The surface that this binder covers on the bacterial envelope stress response membrane protein PspB is formed by two helices and the loop between them. It is a long strip rich in leucine, bordered by charged and polar side chains.

Target sequence: MTIFSQELIWWIGMFEFPVMGGLFWLIWRTRTEGENALSHVQSLLEQRSTQLRDALSAFKLEVAKNYASHSDLRELEGRLTSHLLRIEAKLDTTALKAEAASAERVSKK

Starting design, a 66-residue minibinder: SPEEANRALRRRLRDLHDAVMPTASDVIAIGEGLPDGDDLIRDAELLAATQREVDAWAERLVEANQ

Computed backbone of the complex, before any changes:
């Protein structure tokens, strides 16, 4: 009962995440679709950002190995990266605004 | 070996297309749901357009090397 150890930390982590997930899921079902769509896209973009980074890196390496003299392709790669970074920044900013608006509503009551 | 390099490039291009195009579509849909989403939609459309340029460049390169 008085022993704080790795067992308590495991217990908190193992139960806290599922309980919080379940409560958030229930609250989400009663919220507006706009906020739900934004949260969904944050999750999708985290997954796709990793896939895009890996795919772009593999493509860059392949081009450098066999097609290093093709400046057109290198320019296109740079443009892809630039657009992706701007999208990620805008989505991060939008997600922070949505979290702040949600927290403000809760603290209002 | 040149055939292996061409096959690896085609695989990388396919993987890149399959990662970029669904992402652009998802971002456009999100932008349509936001009041300030026009800039986000524009960036997603530019991303998709740039990917189409990459695909077109790749087709020209493959045809030239045949």
């Amino acid at each position: 009962m008085t022993i704080f150890s790795q067992e308590l930390i495991w217990w908190i982590g193992m139960f806290e995440f599922p309980v919080m997930g379940g409560l958030f899921w229930l609250i989400w079902r009663t919220r507006t679709e706009g906020e739900n769509a934004l949260s969904h896209v944050q999750s999708l973009l985290e997954q796709r950002s990793t896939q895009l980074r890996d795919a772009l890196s593999a493509f860059k390496l392949e081009v450098a190995k066999n097609y290093a003299s093709h400046s057109d392709l290198r320019e296109l790669e740079g443009r892809l990266t630039s657009h992706l970074l701007r999208i990620e920044a805008k989505l991060d900013t939008t997600a922070l605004k949505a979290e702040a608006a949600s927290a403000e509503r809760v603290s209002k009551k | 070996s040149p055939e292996e390099a061409n096959r690896a490039l085609r695989r990388r291009l396919r993987d890149l297309h399959d990662a970029v195009m669904p992402t652009a579509s998802d971002v456009i849909a999100i932008g349509e749901g936001l009041p300030d989403g026009d800039d986000l939609i524009r960036d997603a459309e530019l991303l998709a357009a740039t990917q189409r340029e990459v695909d077109a460049w790749a087709e020209r390169l493959v045809e030239a090397n045949q």

The binder lays two helices of its own along the strip. The first covers target Leu52, Ala55 and Phe59, while the second covers target Leu76, Leu80 and Ile87. Acidic binder side chains form salt bridges with target Arg48, Arg79, Arg86 and Lys90. All structures here are predicted, and every binding outcome is computed from them rather than measured. Each mutant is made from, and compared with, the working design, meaning the best one so far.

The L47Q+E53Y mutant is predicted to bind the target far worse. In the starting design, binder Leu47 rests against target Leu80, His83 and Ile87, and binder Glu53 pairs with target Arg79. The mutant has no reliably modelled pose. A polar amide in a greasy site and the loss of a salt bridge are both plausible causes, and neither swap is kept.

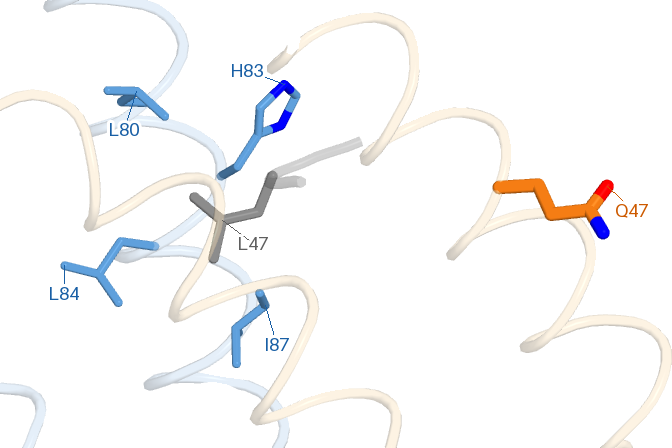
L47Q laid onto the earlier design's pose, with the old side chain gray, the new one orange, and target Leu80, His83, Leu84 and Ile87 blue. The close-ups each come from a single predicted structure, whose polar contacts are dashed; some don't hold up in repeat predictions, and the text doesn't count them.

In the modelled complex, L47M+Q51V is an affinity-neutral change. Binder Met47 keeps the leucine's partners and also reaches target Leu52 and Leu84, while binder Val51 settles against target Leu80, which the glutamine only grazed. The site seems to accept another hydrophobic side chain, but the added contacts bring no evident gain, and the working design stands.

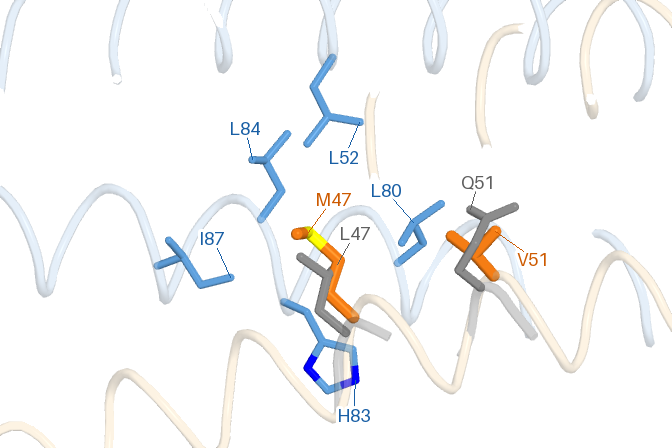
L47M+Q51V with target Leu52, Leu80, His83, Leu84 and Ile87.

With L9N+I30T+V54Y, the binder is expected to bind far less readily. Binder Leu9 had lain against target Phe59, Glu62 and Tyr67, binder Ile30 against target Val41, and binder Val54 against target Leu76. No dependable pose remains, and the swaps are dropped. Making the first two positions polar probably weakens their packing, and tyrosine may crowd the third, but these effects cannot be separated.

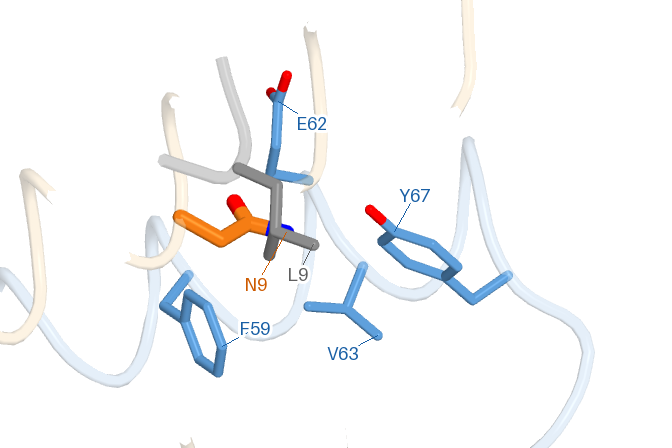
L9N with target Phe59, Glu62, Val63 and Tyr67.

The D43E+L47M+W57F mutant is predicted to bind about as well as the working design. Binder Glu43 retains the salt bridge to target Arg86, gives up the one to Lys90 and hydrogen-bonds to His83. Binder Met47 exchanges target Leu80 for Leu52 and Leu84, and binder Phe57 exchanges target His70 for Asp72. Elsewhere, binder Asn6 gains a hydrogen bond to target Tyr67. These conservative swaps appear to rearrange contacts without net benefit, and the mutant is set aside.

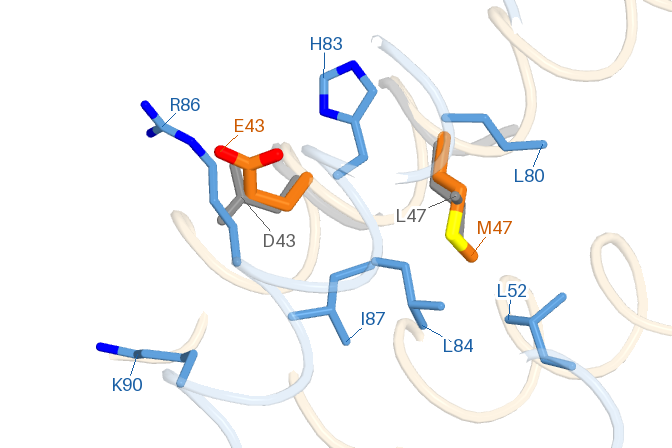
D43E+L47M with target Leu52, Leu80, His83, Leu84, Arg86, Ile87 and Lys90.

R12F+V20M is computed to be an affinity-reducing change. Binder Arg12 ordinarily lies along target Ala58, Phe59 and Glu62, and binder Val20 meets target Leu52. The mutant cannot be placed with confidence and is not kept. Phenylalanine removes a positive charge beside a glutamate, and methionine may be too long for the valine's space; either could matter.

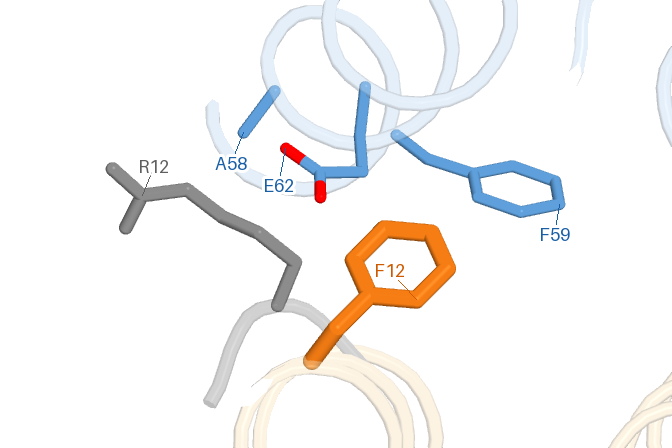
R12F with target Ala58, Phe59 and Glu62.

Carrying A44G+Q51L, the binder is predicted to bind less readily. Binder Ala44 and Gln51 only brush target Ile87 and Leu80, respectively, and the mutant's pose is uncertain, so contacts do not explain the loss. Glycine may destabilize the second helix by making its backbone more flexible. Both swaps are discarded.

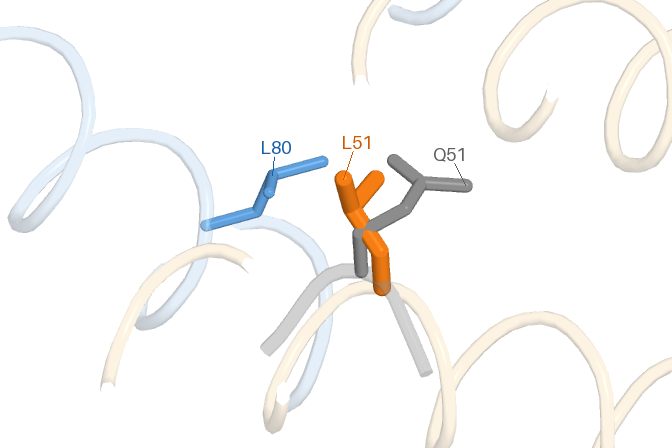
Q51L beside target Leu80.

The A19K+V20E+D43N mutant is expected to bind far worse. Binder Ala19 and Val20 had covered target Leu52, and binder Asp43 had bridged target Arg86 and Lys90. The swaps put charge against a hydrophobic patch and remove it where it had partners. That mismatch is a likely explanation, though there is no trustworthy pose to confirm it, and the working design is unchanged.

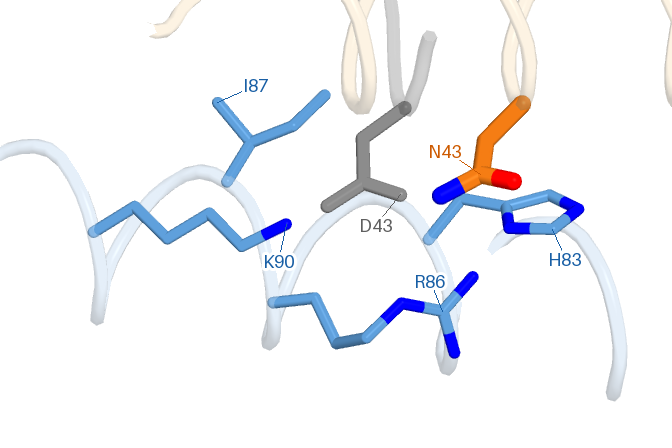
D43N laid onto the earlier design's pose, with target His83, Arg86, Ile87 and Lys90.

For the modelled complex, T50F is an affinity-reducing swap. Binder Thr50 fits against target Arg79 and Leu80, whereas the phenylalanine mutant finds no well-defined placement. Since this swap comes alone, the loss belongs to it, perhaps because the ring needs more room than the helices leave. Threonine stays.

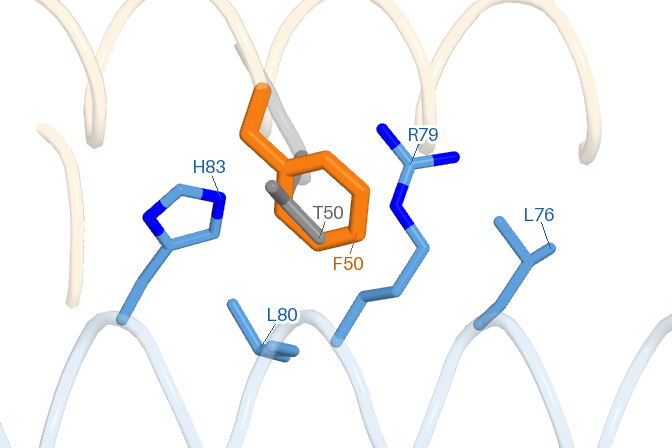
T50F with target Leu76, Arg79, Leu80 and His83.

With Q51R, the binder is predicted to engage the target less readily. Binder Gln51 makes only glancing contact with target Leu80, so there is little packing to lose, yet the mutant lacks a reliable pose. A long, charged side chain may be hard to accommodate beside the hydrophobic strip, where valine was tolerated. Glutamine is retained.

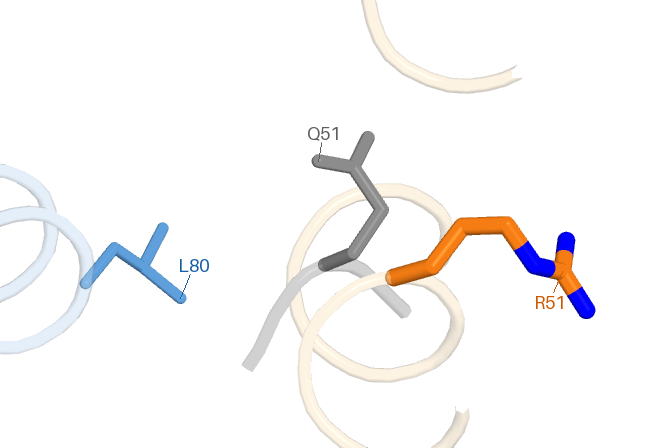
Q51R beside target Leu80.

The V27I+D39E mutant is computed to bind about equally well. Binder Ile27 keeps the valine's contact with target Ile87 but loses Leu45. Binder Glu39 reaches target Lys90, which the shorter aspartate scarcely met. Each swap preserves the chemistry of its position, which may be why little changes, and neither is adopted.

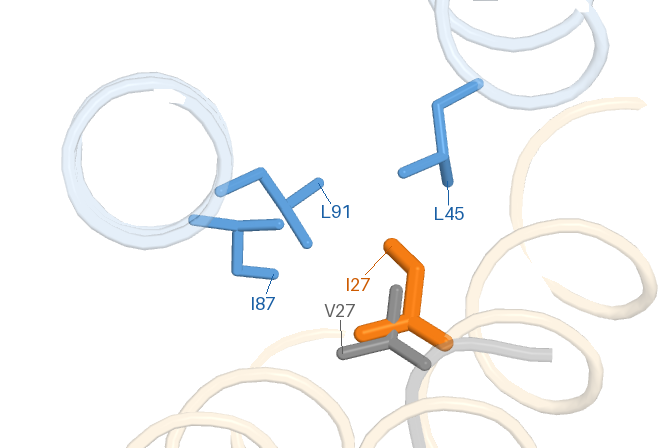
V27I with target Leu45, Ile87 and Leu91.

V20I+D39Y+E53Y reduces the predicted affinity. In the working design, binder Val20 touches target Leu52, binder Asp39 lies near target Lys90, and binder Glu53 pairs with target Arg79. The mutant gives no credible pose and is dropped. Removing acids opposite a basic border may be costly. Both mutants containing E53Y have fared poorly, although neither isolates it.

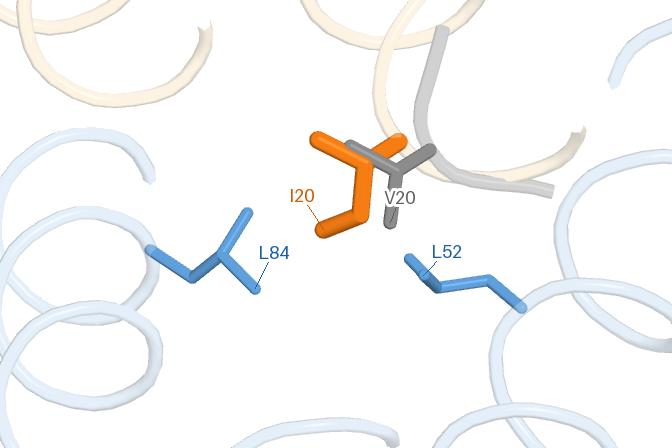
V20I with target Leu52 and Leu84.

Given D43E+V54I, the binder is expected to bind more readily. Binder Val54 met only target Leu76, whereas Ile54 also reaches Phe59 and Leu80, spanning both target helices. Binder Glu43 trades the aspartate's salt bridges for a hydrogen bond to target His83, while still lying against Arg86 and Ile87. Binder Val20 and Thr50 pick up target Leu80 and Leu76, respectively. D43E appeared earlier in a neutral mutant, which hints that the isoleucine's fuller packing matters, but neither swap is tested alone. Both enter the working design.

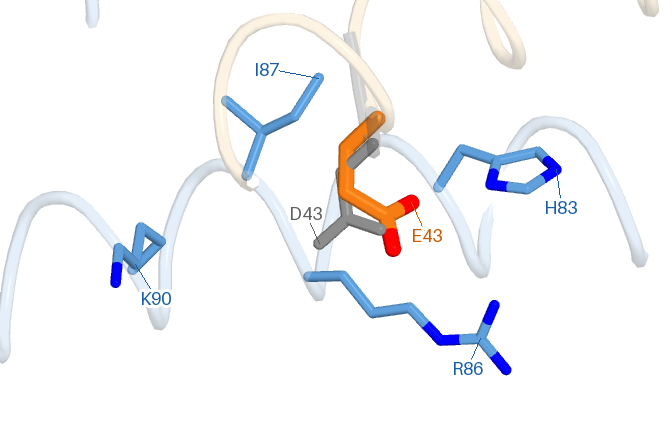
D43E with target His83, Arg86, Ile87 and Lys90.

The L16I+L46D+Q51D mutant is predicted to bind worse. Binder Ile16 holds target Ala55, Leu56 and Phe59 but lacks the leucine's reach to Leu80. Binder Asp46 still meets target His83, and position 51 remains marginal. Other contacts shift both ways: binder Leu47 loses target Ile87, for example, while binder Trp57 exchanges target His70 for Phe59. Thinner central packing and aspartate's low helix propensity may both contribute. The swaps are not kept.

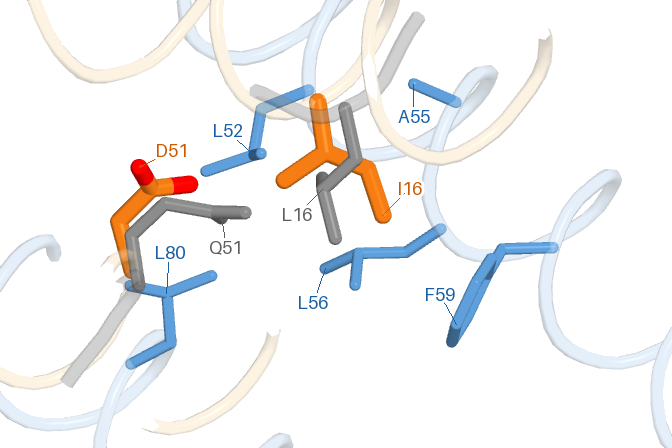
L16I+Q51D with target Leu52, Ala55, Leu56, Phe59 and Leu80.

In the modelled complex, T23Y is an affinity-enhancing change. Binder Thr23 hardly reaches target Arg48 in the working design, but tyrosine lies against Leu45, Arg48, Ser49 and Leu52 on one target helix and Leu84 and Ile87 on the other. Binder Asp26 gains contact with target Arg48, although the contacts recently acquired by binder Val20 and Thr50 lapse. The ring apparently fills a largely hydrophobic hollow that threonine left vacant. T23Y is carried forward.

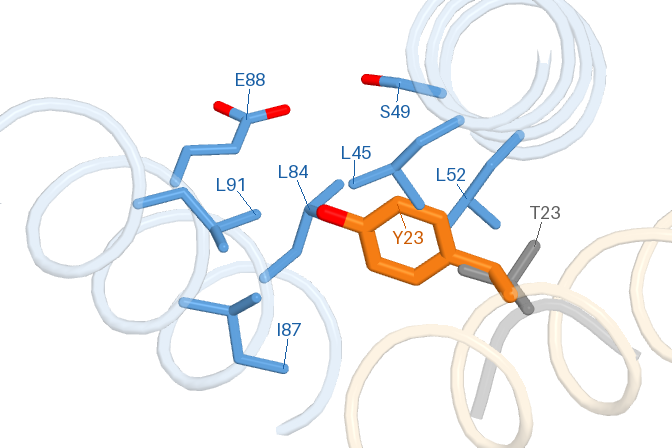
T23Y with target Leu45, Ser49, Leu52, Leu84, Ile87, Glu88 and Leu91.

With L47H, the binder is predicted to bind far less readily. Binder Leu47 sits among target Leu80, His83, Leu84 and Ile87, and with histidine no convincing pose emerges. Methionine was tolerated here, while glutamine was part of another large loss, so the site appears to need a nonpolar side chain. Leucine remains.

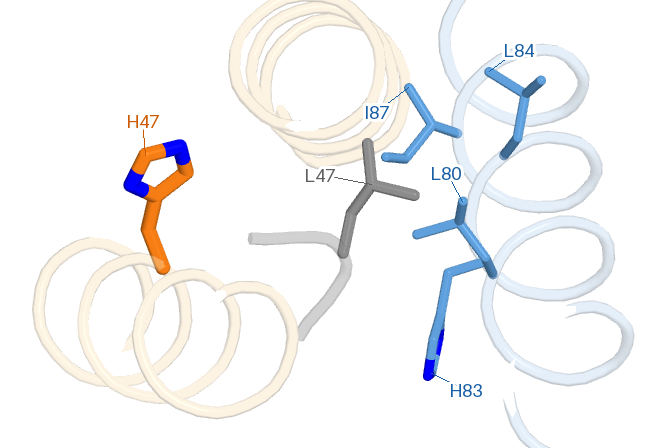
L47H laid onto the earlier design's pose, with target Leu80, His83, Leu84 and Ile87.

The P22S+I30V+W57F mutant is computed to bind better. Binder Ser22 gives up the proline's contact with target Arg48, and binder Val30, like the isoleucine before it, only skims the target. Binder Phe57 loses the tryptophan's hydrogen bond to target Asp72, but stays against His70, Asp72 and Leu73 and adds Leu76. Binder Ala5 and Asn6 gain packing and hydrogen bonds, respectively, with target Tyr67, while binder Leu16 loses target Leu80. Removing a proline from within the first helix may let it seat better, though no single swap can be credited. All three join the working design.

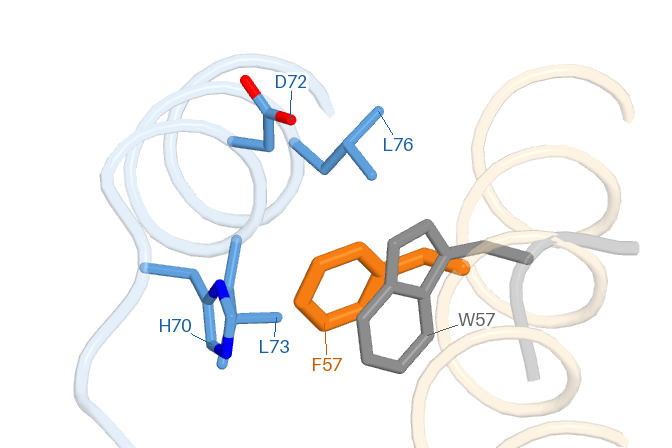
W57F with target His70, Asp72, Leu73 and Leu76.

R12K+L34K is predicted to be affinity-neutral. Binder Lys12 keeps target Phe59 and Glu62 but loses Ala58. In the binder's loop, Lys34 gives up the leucine's contact with target Thr94 and only grazes Ala98. Binder Tyr23 also loses target Leu45. The conserved charge at position 12 and the peripheral location of position 34 may explain the tolerance. The working design stays as it is.

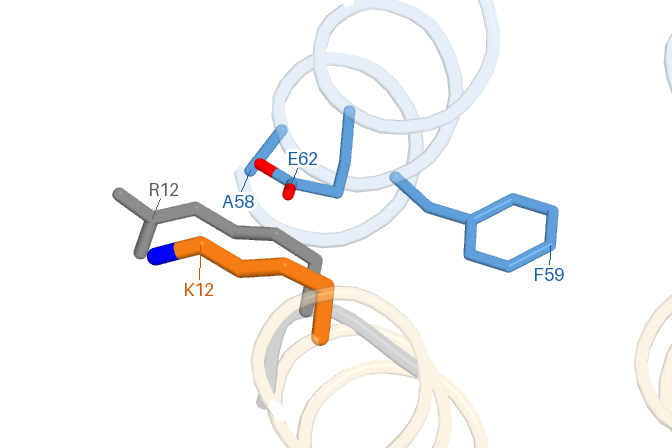
R12K with target Ala58, Phe59 and Glu62.

The best design overall carries P22S+T23Y+I30V+D43E+V54I+W57F. It is predicted to bind far better than the starting design, and its interface is modelled with confidence.

Final sequence: SPEEANRALRRRLRDLHDAVMSYASDVIAVGEGLPDGDDLIREAELLAATQREIDAFAERLVEANQ

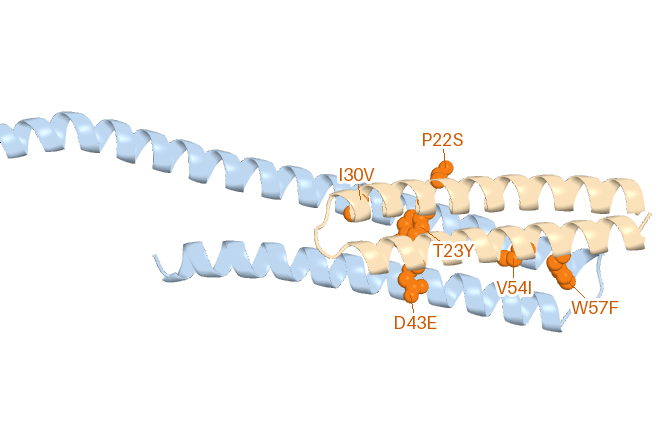
The whole final complex, with the target pale blue, the binder pale orange and the side chains that differ from the start as orange spheres.

The predictions favor a binder with a continuous hydrophobic face that touches both target helices. Binder Leu9, Leu13 and Leu16 gather around target Phe59, and binder Ala19 and Val20 cover target Leu52. The clearest preferences are for tyrosine at binder position 23, reaching from target Leu52 to Ile87, and for a nonpolar side chain such as leucine or methionine at 47. At 50, compact threonine is preferred to phenylalanine. Binder Ile54 with Glu43, and Phe57 with Ser22 and Val30, are favored as groups.

Along the borders, the favored design places acids at binder positions 26, 39, 43 and 53 opposite target Arg48, Lys90, Arg86 and Arg79. Arginine or lysine serves at binder position 12 beside target Glu62, and binder Asn6 hydrogen-bonds to target Tyr67. The predictions argue against polar residues at binder position 47, a bulky ring at 50 and arginine at 51. Less directly, they discourage polar or charged swaps elsewhere on the hydrophobic face, removal of the bordering acids, and new glycines or aspartates within the second helix. Extra bulk appears to help only where the target leaves room for it.